# Antibody changes at the surface of an exonuclease domain

The target is an exonuclease domain-containing protein, possibly represented here by a single domain.

Target sequence: MDRRATVGGHAGLLNVIDLEATCWDGQPPPGEVSEIVEIGLAVVDLDARERVGRHRILVRPTRSRVSAFCTELTGITQAEADRGVSLARACDTLVREHGAGARPWASWGDYDRKQFVRQCAADGVPYPFGHPAERAHTNAKAVFTEAHGLRRRPGMAQALEIAGLPLAGRHHRGVDDAWNIAALVLRLADRDAWPGSC

The site combines an acidic cluster (Asp18, Glu20 and Asp177), a loop carrying Asp25, and a helix presenting Ala68, Phe69, Glu72 and Leu73. The binder is an antibody Fv, numbered sequentially along each chain.

Starting design: VH: EVQLVQSGAEVKKPGESLKISCKGSGYDDNNYWIAWVRQMPGKGLEWMGMIKMLNLVIRYSPSFQGQVTISADKSITTAYLQWSSLKASDTAMYYCARVYFSKSLYEMYWGQGTLVTVSS VL: DIVMTQTPLSSPVTLGQPASISCRSSQSLLLYKGYNRLSWLQQRPGQPPRLLIYKASDRASGVPDRFSGSGAGTDFTLKISRVEAEDVGVYYCMQSSPMRLTFGGGTKVEIK

Here is the predicted structure of the unmutated complex.
């Protein structure tokens, strides 16, 4: 039995994603490149106007190590990253368990999309977010900035303050950030400012 | 509400030891650093060092390595700055600050300062 | 080691006029995702410092919108669009990392 999402304007679910990646106090060491170590996912039901899922996928880097600097910024240790799944497995989980191949997705800015494009290409892993990728992704920072008539694009924490929303959590940065971005998306949907919301 | 309360002003003589404190409250975890900052009379801010409250890792500024001791008692959420032998040049205001390192530093809280006067 | 250089050292300003303070870092302060680990602090006379700006351009909670930060990499600017009497004090740029904090030398803003 097969269902197609052709019911006009009613659906659905949105994947809100925030990545954490290996990083350094300056340039990466020779031979190392920045790699995803955590995918934070909040699932939004735009029709019900609620956040309905909160998921964390740890990803094992293969061309970089988690520096002390990175651990302090992301909260992710080398030992945690070593227990992560491969990028291929993480992308497969996004497709099979979270509908990434057809479900629209959003992030705060373009970095997360560009990192997936770059790293999937480098690792020979199929990009998980549908065809064509540009239409499936929404830059929530840009939408927020325009909706509020702002001169500069705010960071997530500043956007929460502007929207009168609390900052939730501080421990699981990727998944906490995805959860907070999802709250901003819902506030934009309530203002009829989110693309495709009714 | 996050608060940092420092111990009171000190008047000391050269050669005496001193330990000043910075007590925190209103936190929901220990995953932050307490930094010590010196401000000599009429001068700018100087980072002396910092201690992570979660695991008690200490980092010193090279200028202050071996000159002071930073420590903490996490059971009472208190950080300390200590001299074994004060000099007149240690006369300054000493601040503690709570610092949370993330991809954005959007919360930083300062204590009220402790004035240390060292005179013969 | 990171060196932070502020100019000017002193900025006397007429009430209601703008002020602009520059900060230059000897190393890039850019993090992944395009964030800059540069903050601005205000120290009013007789008070401890307080955070004004973080991530180069984001205002801390409760900071008036007449304060704005800009810049990236090694060059940063704090602007006060219309200086008020309560803005008198010393302003510091600061980089922060899990390895160290570094302050600029400070810029005194005063009413002439």
């Amino acid at each position: 039995m097969d269902r197609r999402a052709t019911v006009g304007g009613h659906a659905g679910l949105l994947n809100v994603i925030d990545l954490e990646a290996t990083c350094w106090d300056g340039q990466p060491p020779p031979g190392e490149v920045s790699e995803i170590v955590e995918i934070g996912l909040a699932v939004v039901d735009l029709d019900a106007r609620e956040r309905v899922g909160r998921h964390r996928i740890l990803v094992r880097p293969t061309r970089s190590r988690v520096s002390a600097f990175c651990t302090e910024l992301t909260g992710i240790t080398q030992a945690e990253a070593d227990r992560g799944v491969s990028l291929a497995r993480a992308c497969d989980t996004l497709v099979r368990e979270h509908g990434a191949g057809a479900r629209p997705w959003a992030s705060w800015g373009d970095y997360d999309r560009k990192q997936f494009v770059r790293q999937c290409a480098a690792d020979g892993v199929p990009y998980p977010f549908g065809h064509p990728a540009e239409r499936a992704h929404t830059n929530a920072k840009a939408v927020f900035t325009e909706a509020h008539g702002l001169r500069r694009r705010p960071g997530m924490a500043q956007a929460l303050e502007i929207a009168g929303l609390p900052l939730a959590g501080r421990h699981h940065r990727g998944v906490d950030d995805a959860w907070n971005i999802a709250a901003l998306v819902l506030r934009l949907a309530d203002r009829d400012a989110w693309p495709g919301s009714c | 509400e996050v608060q940092l309360v420092q111990s009171g002003a000190e008047v000391k003589k050269p050669g005496e030891s001193l330990k000043i404190s910075c007590k925190g409250s209103g936190y929901d975890d220990n995953n932050y650093w307490i930094a010590w900052v010196r401000q000599m009379p009429g001068k700018g801010l100087e980072w002396m060092g910092m201690i992570k409250m979660l695991n008690l890792v200490i980092r010193y500024s090279p200028s202050f390595q071996g000159q002071v001791t930073i420590s903490a008692d996490k059971s009472i959420t208190t950080a300390y700055l200590q001299w074994s032998s004060l000099k007149a040049s240690d006369t300054a205001m000493y601040y503690c600050a709570r610092v949370y390192f993330s991809k954005s530093l959007y919360e930083m809280y300062w204590g009220q300062g402790t004035l240390v006067t060292v005179s013969s | 080691d990171i060196v932070m250089t502020q100019t000017p050292l002193s900025s006397p300003v007429t009430l209601g006029q703008p002020a602009s303070i520059s900060c230059r870092s000897s190393q890039s302060l850019l993090l992944y995702k395009g964030y800059n680990r540069l903050s601005w602090l205000q120290q009013r006379p007789g008070q401890p410092p307080r955070l004004l700006i973080y991530k180069a351009s984001d205002r801390a909670s409760g900071v008036p919108d007449r304060f704005s930060g800009s810049g990236a990499g090694t060059d940063f600017t704090l602007k006060i669009s219309r200086v008020e009497a309560e803005d008198v004090g010393v302003y510091y740029c600061m980089q922060s990392s899990p390895m160290r904090l570094t302050f600029g030398g400070g810029t005194k803003v005063e009413i002439k």

All structures and outcomes here come from computation, and none was measured in an experiment. Each mutant is compared with the incumbent, the best design so far. Antibody residues are marked heavy-chain or light-chain, and all others belong to the target.

## Light-chain Lys33 to Arg

In CDR-L1, light-chain Lys33 forms salt bridges with Asp18 and Asp112, hydrogen-bonds to the Leu19 backbone and rests against Tyr111. Would ordering the Arg mutant give a better binder?

No, an equivalent binder is predicted, and the incumbent stays. Arginine makes the same contacts, suggesting that either long, positive side chain suits this acidic spot.

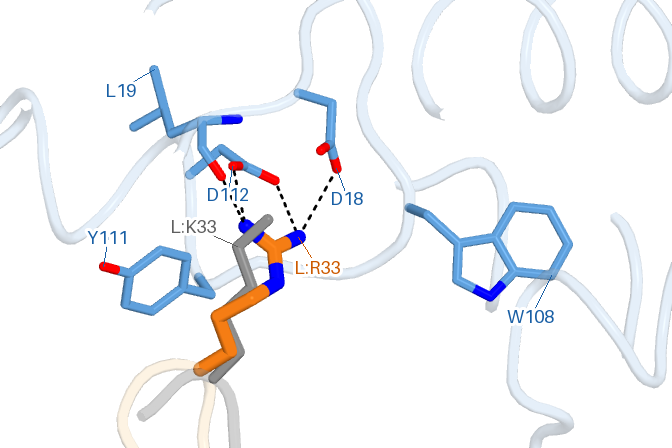
Light-chain Lys33 (gray) to Arg (orange), with target Asp18, Leu19, Tyr111 and Asp112 in blue. Each close-up shows one of several predicted models, with close polar atoms joined by dashes; the text counts only contacts that most of the models share.

## Light-chain Met99 to Leu

Light-chain Met99, in CDR-L3, lies against Ala68 and Phe69. Does changing it to Leu leave binding unchanged?

Yes, predicted binding is about the same, so methionine stays. Leucine leans on Asp25 instead of the helix, and one contact may make up for the other.

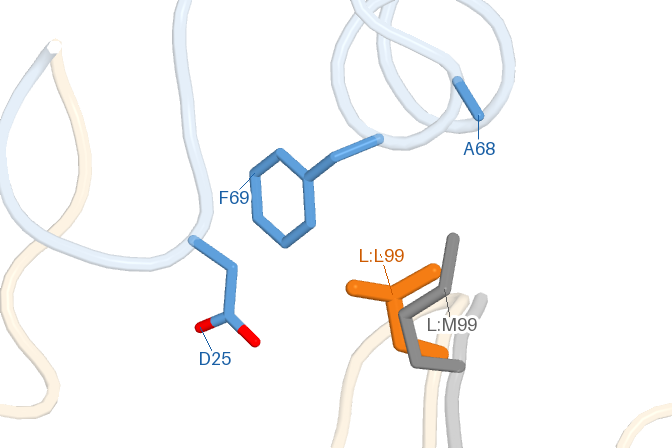
Light-chain Met99 to Leu, with target Asp25, Ala68 and Phe69.

## Light-chain Pro98 to Asn

Light-chain Pro98, also in CDR-L3, sits against Phe69 and Glu72. Does the Asn mutant retain less affinity than the incumbent?

Yes, it is predicted to retain less and is set aside. Its backbone hydrogen-bonds to Asp25, but the proline's helix contacts disappear and light-chain Met99 leaves Ala68. The rigid ring probably both supplies packing and shapes the loop.

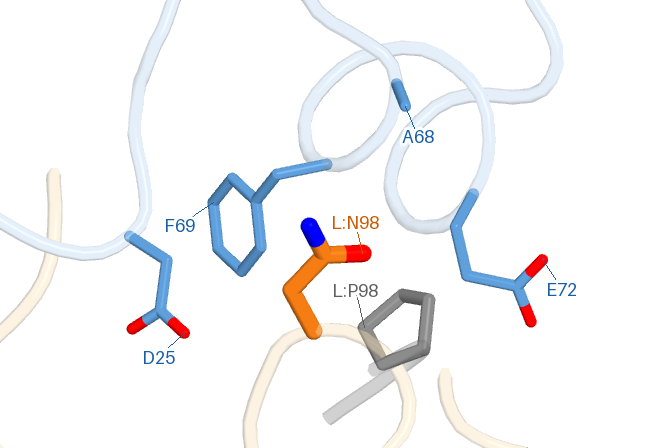
Light-chain Pro98 to Asn, with target Asp25, Ala68, Phe69 and Glu72.

## Light-chain Tyr32 to Glu

In CDR-L1, light-chain Tyr32 hydrogen-bonds to Glu20 and nestles against Ala21, Cys23 and Tyr111. Is binding impaired by changing it to Glu?

Yes, modelled binding is impaired, and tyrosine stays. Glutamate only grazes Ser34 and Tyr111. The likely costs are lost ring packing, a lost hydrogen bond and a negative charge near the acidic cluster.

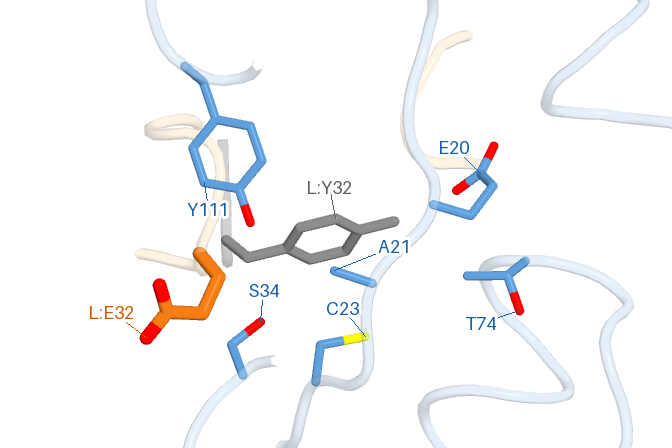
Light-chain Tyr32 to Glu, with target Glu20, Ala21, Cys23, Ser34 and Tyr111.

## Heavy-chain Tyr100 to Gln

Heavy-chain Tyr100, in CDR-H3, hydrogen-bonds to the Arg170 backbone. Would ordering the Gln mutant improve on the incumbent?

No, a comparable binder is expected, and the change is dropped. Glutamine finds no lasting contact, while light-chain Tyr32 gains packing against Glu20 and light-chain Lys33 loses its bridge to Asp112. The bond to Arg170 appears dispensable.

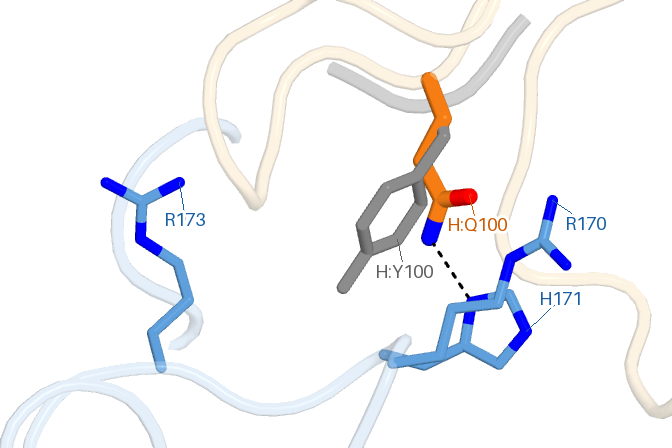
Heavy-chain Tyr100 to Gln, with target Arg170, His171 and Arg173.

## Light-chain Ser57 to Ala

Light-chain Ser57, in CDR-L2, just brushes Gln158. Does Ala here leave binding unchanged?

Yes, computed binding is essentially level, and serine stays. Alanine is just as peripheral, which may explain the tolerance. Elsewhere, light-chain Tyr32 settles against Glu20, and light-chain Ser61 loses its hydrogen bond to Glu161.

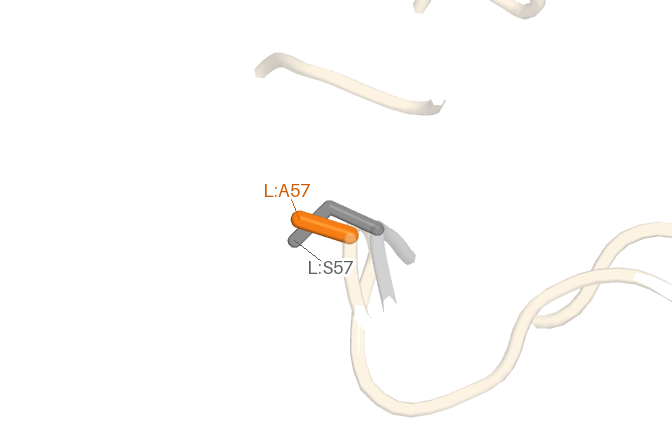
Light-chain Ser57 to Ala, with no target residue near enough to draw.

## Heavy-chain Ser102 to Gly

In CDR-H3, heavy-chain Ser102 makes only glancing contact with Leu73. Does the Gly mutant hold less affinity than the incumbent?

No, its predicted affinity is about the same, and the incumbent stands. Glycine also skims Leu73, so the serine side chain probably contributes little.

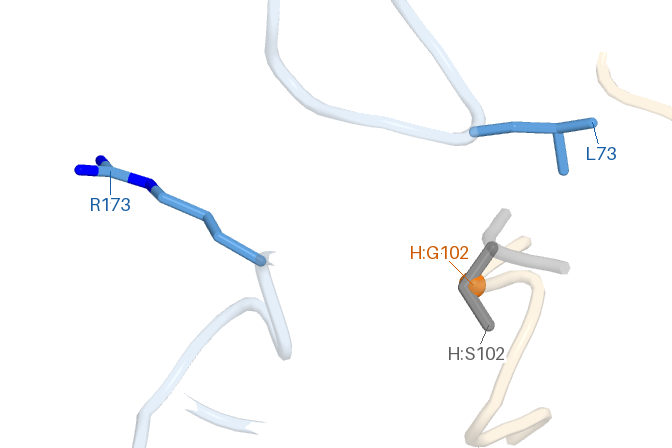
Heavy-chain Ser102 to Gly, with target Leu73 and Arg173.

## Light-chain Pro98 to Lys

The ring of light-chain Pro98 still meets Phe69 and Glu72 on the helix. Is binding impaired by a change to Lys?

Yes, it is predicted to suffer, so proline remains. Lysine turns to Asp25, packing and hydrogen-bonding there. Heavy-chain Lys103 gains contact with Leu73 and light-chain Met99 trades Ala68 for Glu72, but light-chain Tyr32 loses Ala21 and light-chain Lys33 loses Asp112. As with asparagine, reaching Asp25 seems not to repay the loss of proline.

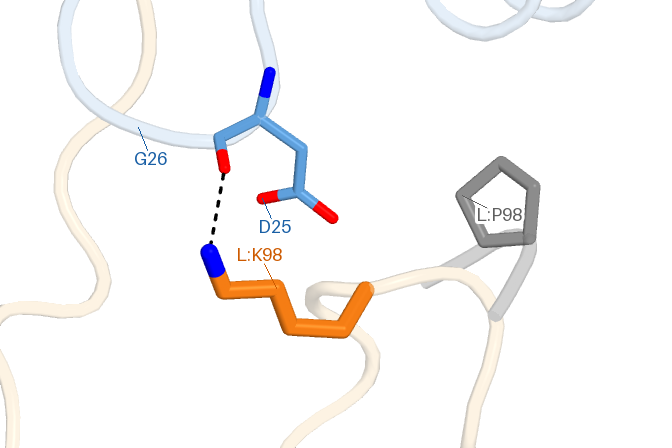
Light-chain Pro98 to Lys, with the old binder laid onto the new pose beside target Asp25 and Gly26.

## Light-chain Leu31 to Tyr

Light-chain Leu31, in CDR-L1, rests on Phe69. Would ordering the Tyr mutant yield a better binder?

No, the prediction is an equivalent one, and leucine stays. Tyrosine reaches both Phe69 and Leu73, while light-chain Ser61 loses its hydrogen bond to Glu161. Leucine may already provide the packing that matters here.

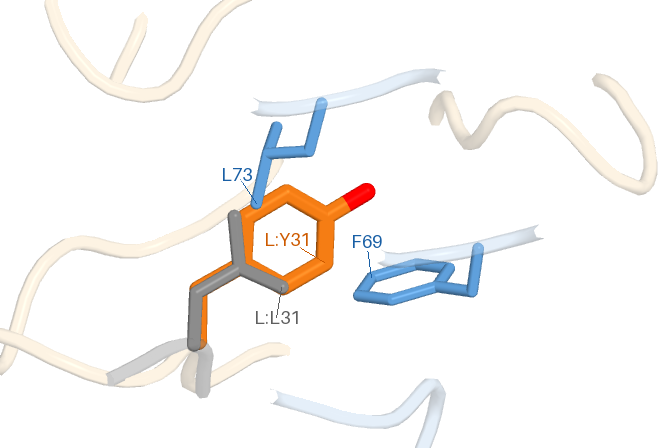
Light-chain Leu31 to Tyr, with target Phe69 and Leu73.

## Light-chain Ser97 to Asn

In CDR-L3, light-chain Ser97 lies against Phe69. Does changing it to Asn leave binding unchanged?

No, predicted binding goes up, and this mutant becomes the incumbent. Asparagine keeps the Phe69 contact and adds a hydrogen bond to Asp25, while heavy-chain Lys103 gains a backbone-to-backbone hydrogen bond with Leu73. The longer amide probably helps by reaching Asp25 without giving up the helix.

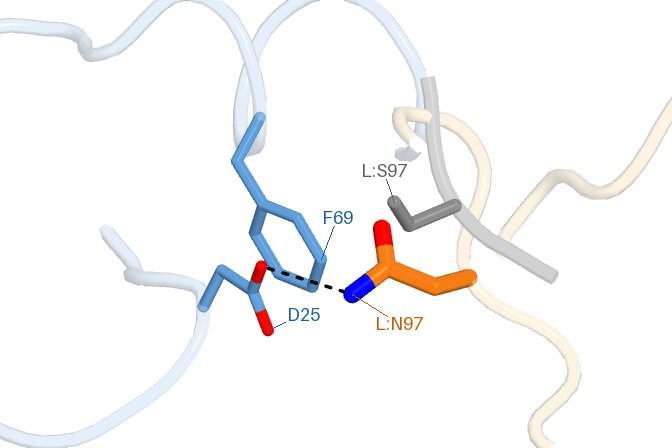
Light-chain Ser97 to Asn, with target Asp25 and Phe69.

## Light-chain Arg37 to Phe

Light-chain Arg37, in CDR-L1, forms a salt bridge with Asp25. Does the Phe mutant retain less affinity than the incumbent?

No, it is predicted to hold more, and the change is carried forward with light-chain Asn97. Phenylalanine presses against Phe69 and Leu73, and covering this hydrophobic patch is plausibly worth more than the salt bridge.

Other contacts shift too. Light-chain Tyr32 gains a hydrogen bond to the Ala21 backbone, and light-chain Met99 meets Asp25. Heavy-chain Asp29 loses its hydrogen bond to His171, heavy-chain Leu105 leaves His172, and light-chain Leu31 leaves Leu73.

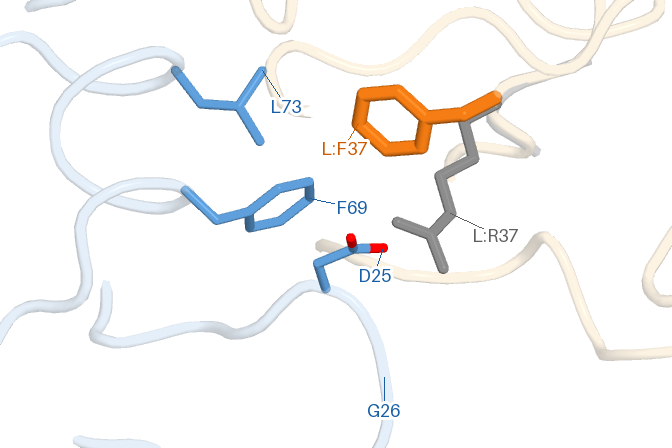
Light-chain Arg37 to Phe, with target Asp25, Gly26, Phe69 and Leu73.

## Heavy-chain Lys103 to Ser

From CDR-H3, heavy-chain Lys103 forms salt bridges with Asp18, Glu20 and Asp177 and lies along Glu20. Is binding impaired by changing it to Ser?

Not at all; modelled binding is enhanced, and the change joins the incumbent. Serine hydrogen-bonds to Glu20, and its backbone bonds with that of Leu73. The contacts alone do not explain the gain. Perhaps burying the lysine's charge costs more than its bridges return, especially with light-chain Lys33 already at the same cluster.

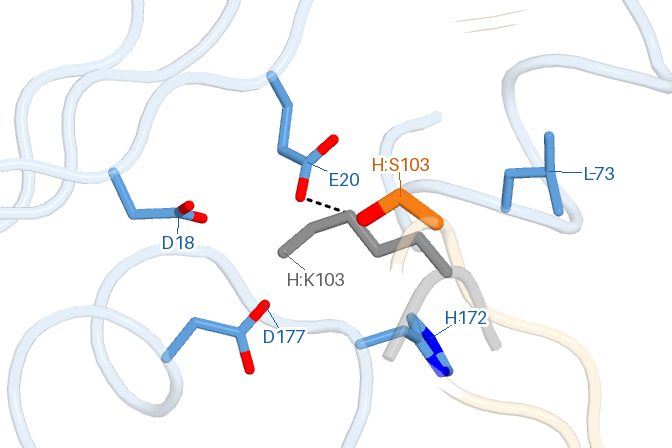
Heavy-chain Lys103 to Ser, with target Asp18, Glu20, Leu73 and Asp177.

## Light-chain Asp58 to Glu

In the incumbent, light-chain Asp58 of CDR-L2 hydrogen-bonds to the Gly155 backbone. Would ordering the Glu mutant give a stronger binder?

No, a similar binder is expected, and aspartate stays. Glutamate keeps the bond, although light-chain Lys33 loses its bridge to Asp18. Either length of acid seems able to reach this loop.

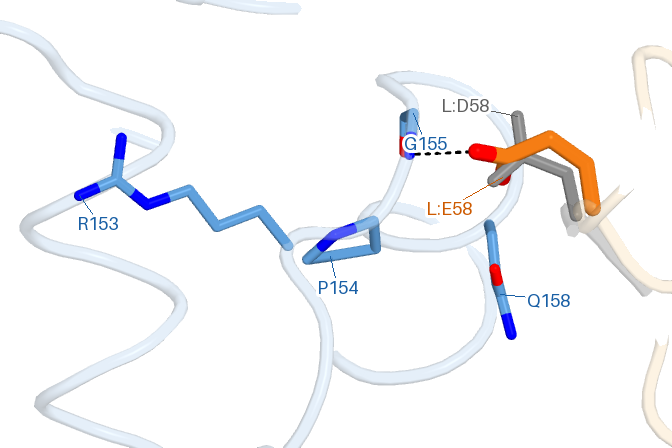
Light-chain Asp58 to Glu, with target Arg153, Pro154, Gly155 and Gln158.

## Heavy-chain Asn31 to His

Heavy-chain Asn31, in CDR-H1, scarcely reaches Arg170. Does His at this position leave binding unchanged?

Yes, computed binding is much the same, so the change is not kept. Histidine rests against His171 and hydrogen-bonds to it, and heavy-chain Lys52 gains packing against Glu72. Why these added contacts bring no clear benefit is not evident.

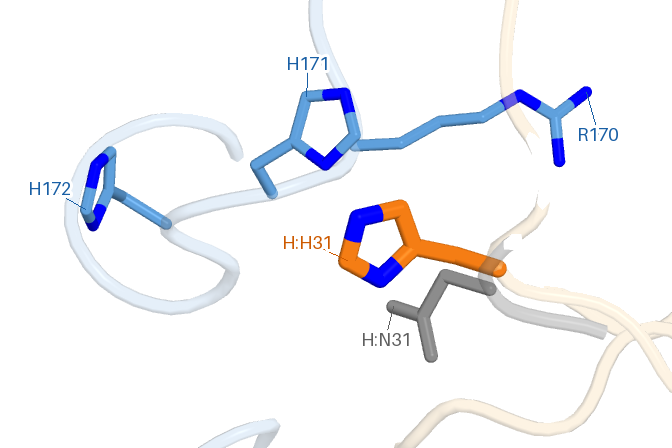
Heavy-chain Asn31 to His, with target Arg170, His171 and His172.

## Heavy-chain Tyr106 to Phe

Heavy-chain Tyr106, in CDR-H3, has no persistent contact with the target. Does the Phe mutant keep less affinity than the incumbent?

No, it is predicted to keep about as much, and tyrosine stays. Phenylalanine makes no stable contact either, so the hydroxyl appears unimportant to the interface.

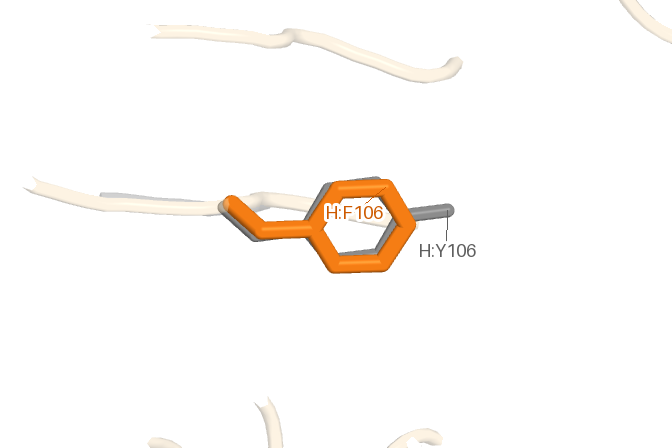
Heavy-chain Tyr106 to Phe, with no target residue close enough to show.

## Light-chain Met99 to Trp

Light-chain Met99 now touches Asp25 as well as Ala68 and Phe69. Is binding impaired by changing it to Trp?

Yes, predicted binding falls, and methionine stays. Tryptophan keeps Ala68 and Phe69 but not Asp25, and light-chain Leu31 and light-chain Phe37 both lose Phe69. Heavy-chain Tyr27 gains contact with Arg170, as does heavy-chain Phe101 with Glu72. Since leucine is tolerated in the starting design, the likely trouble is bulk that pushes neighbors off Phe69.

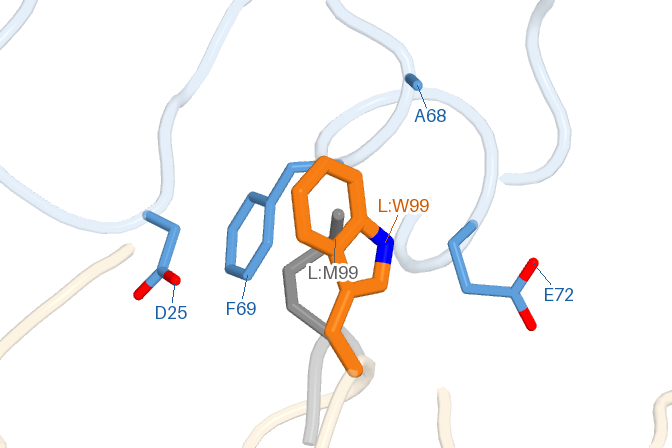
Light-chain Met99 to Trp, with target Asp25, Ala68, Phe69 and Glu72.

## The resulting design

The best design combines light-chain Ser97 to Asn, light-chain Arg37 to Phe and heavy-chain Lys103 to Ser. It is predicted to bind far better than the start, and its interface is modelled with confidence.

Final design: VH: EVQLVQSGAEVKKPGESLKISCKGSGYDDNNYWIAWVRQMPGKGLEWMGMIKMLNLVIRYSPSFQGQVTISADKSITTAYLQWSSLKASDTAMYYCARVYFSSSLYEMYWGQGTLVTVSS VL: DIVMTQTPLSSPVTLGQPASISCRSSQSLLLYKGYNFLSWLQQRPGQPPRLLIYKASDRASGVPDRFSGSGAGTDFTLKISRVEAEDVGVYYCMQSNPMRLTFGGGTKVEIK

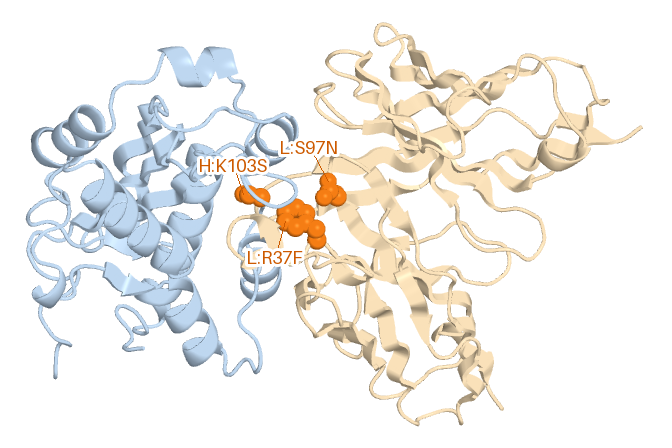
The whole final complex, with the target pale blue, the binder pale orange and side chains that differ from the start as orange spheres.

## What this target wants from a binder

On the helix, the predictions favor hydrophobic cover for Phe69 and Leu73. This means an aromatic ring at light-chain 37, proline at light-chain 98, leucine or tyrosine at light-chain 31, and a medium-sized nonpolar residue at light-chain 99. An amide at light-chain 97 links this patch to Asp25. Heavy-chain Trp33 and heavy-chain Lys52 hold Glu72, though no mutant tests them.

At the acidic cluster, the predictions favor tyrosine at light-chain 32 and a small polar residue over lysine at heavy-chain 103, with lysine and arginine serving equally at light-chain 33. They argue against an acid at light-chain 32, polar or charged replacements for light-chain Pro98, and a bulky ring at light-chain 99.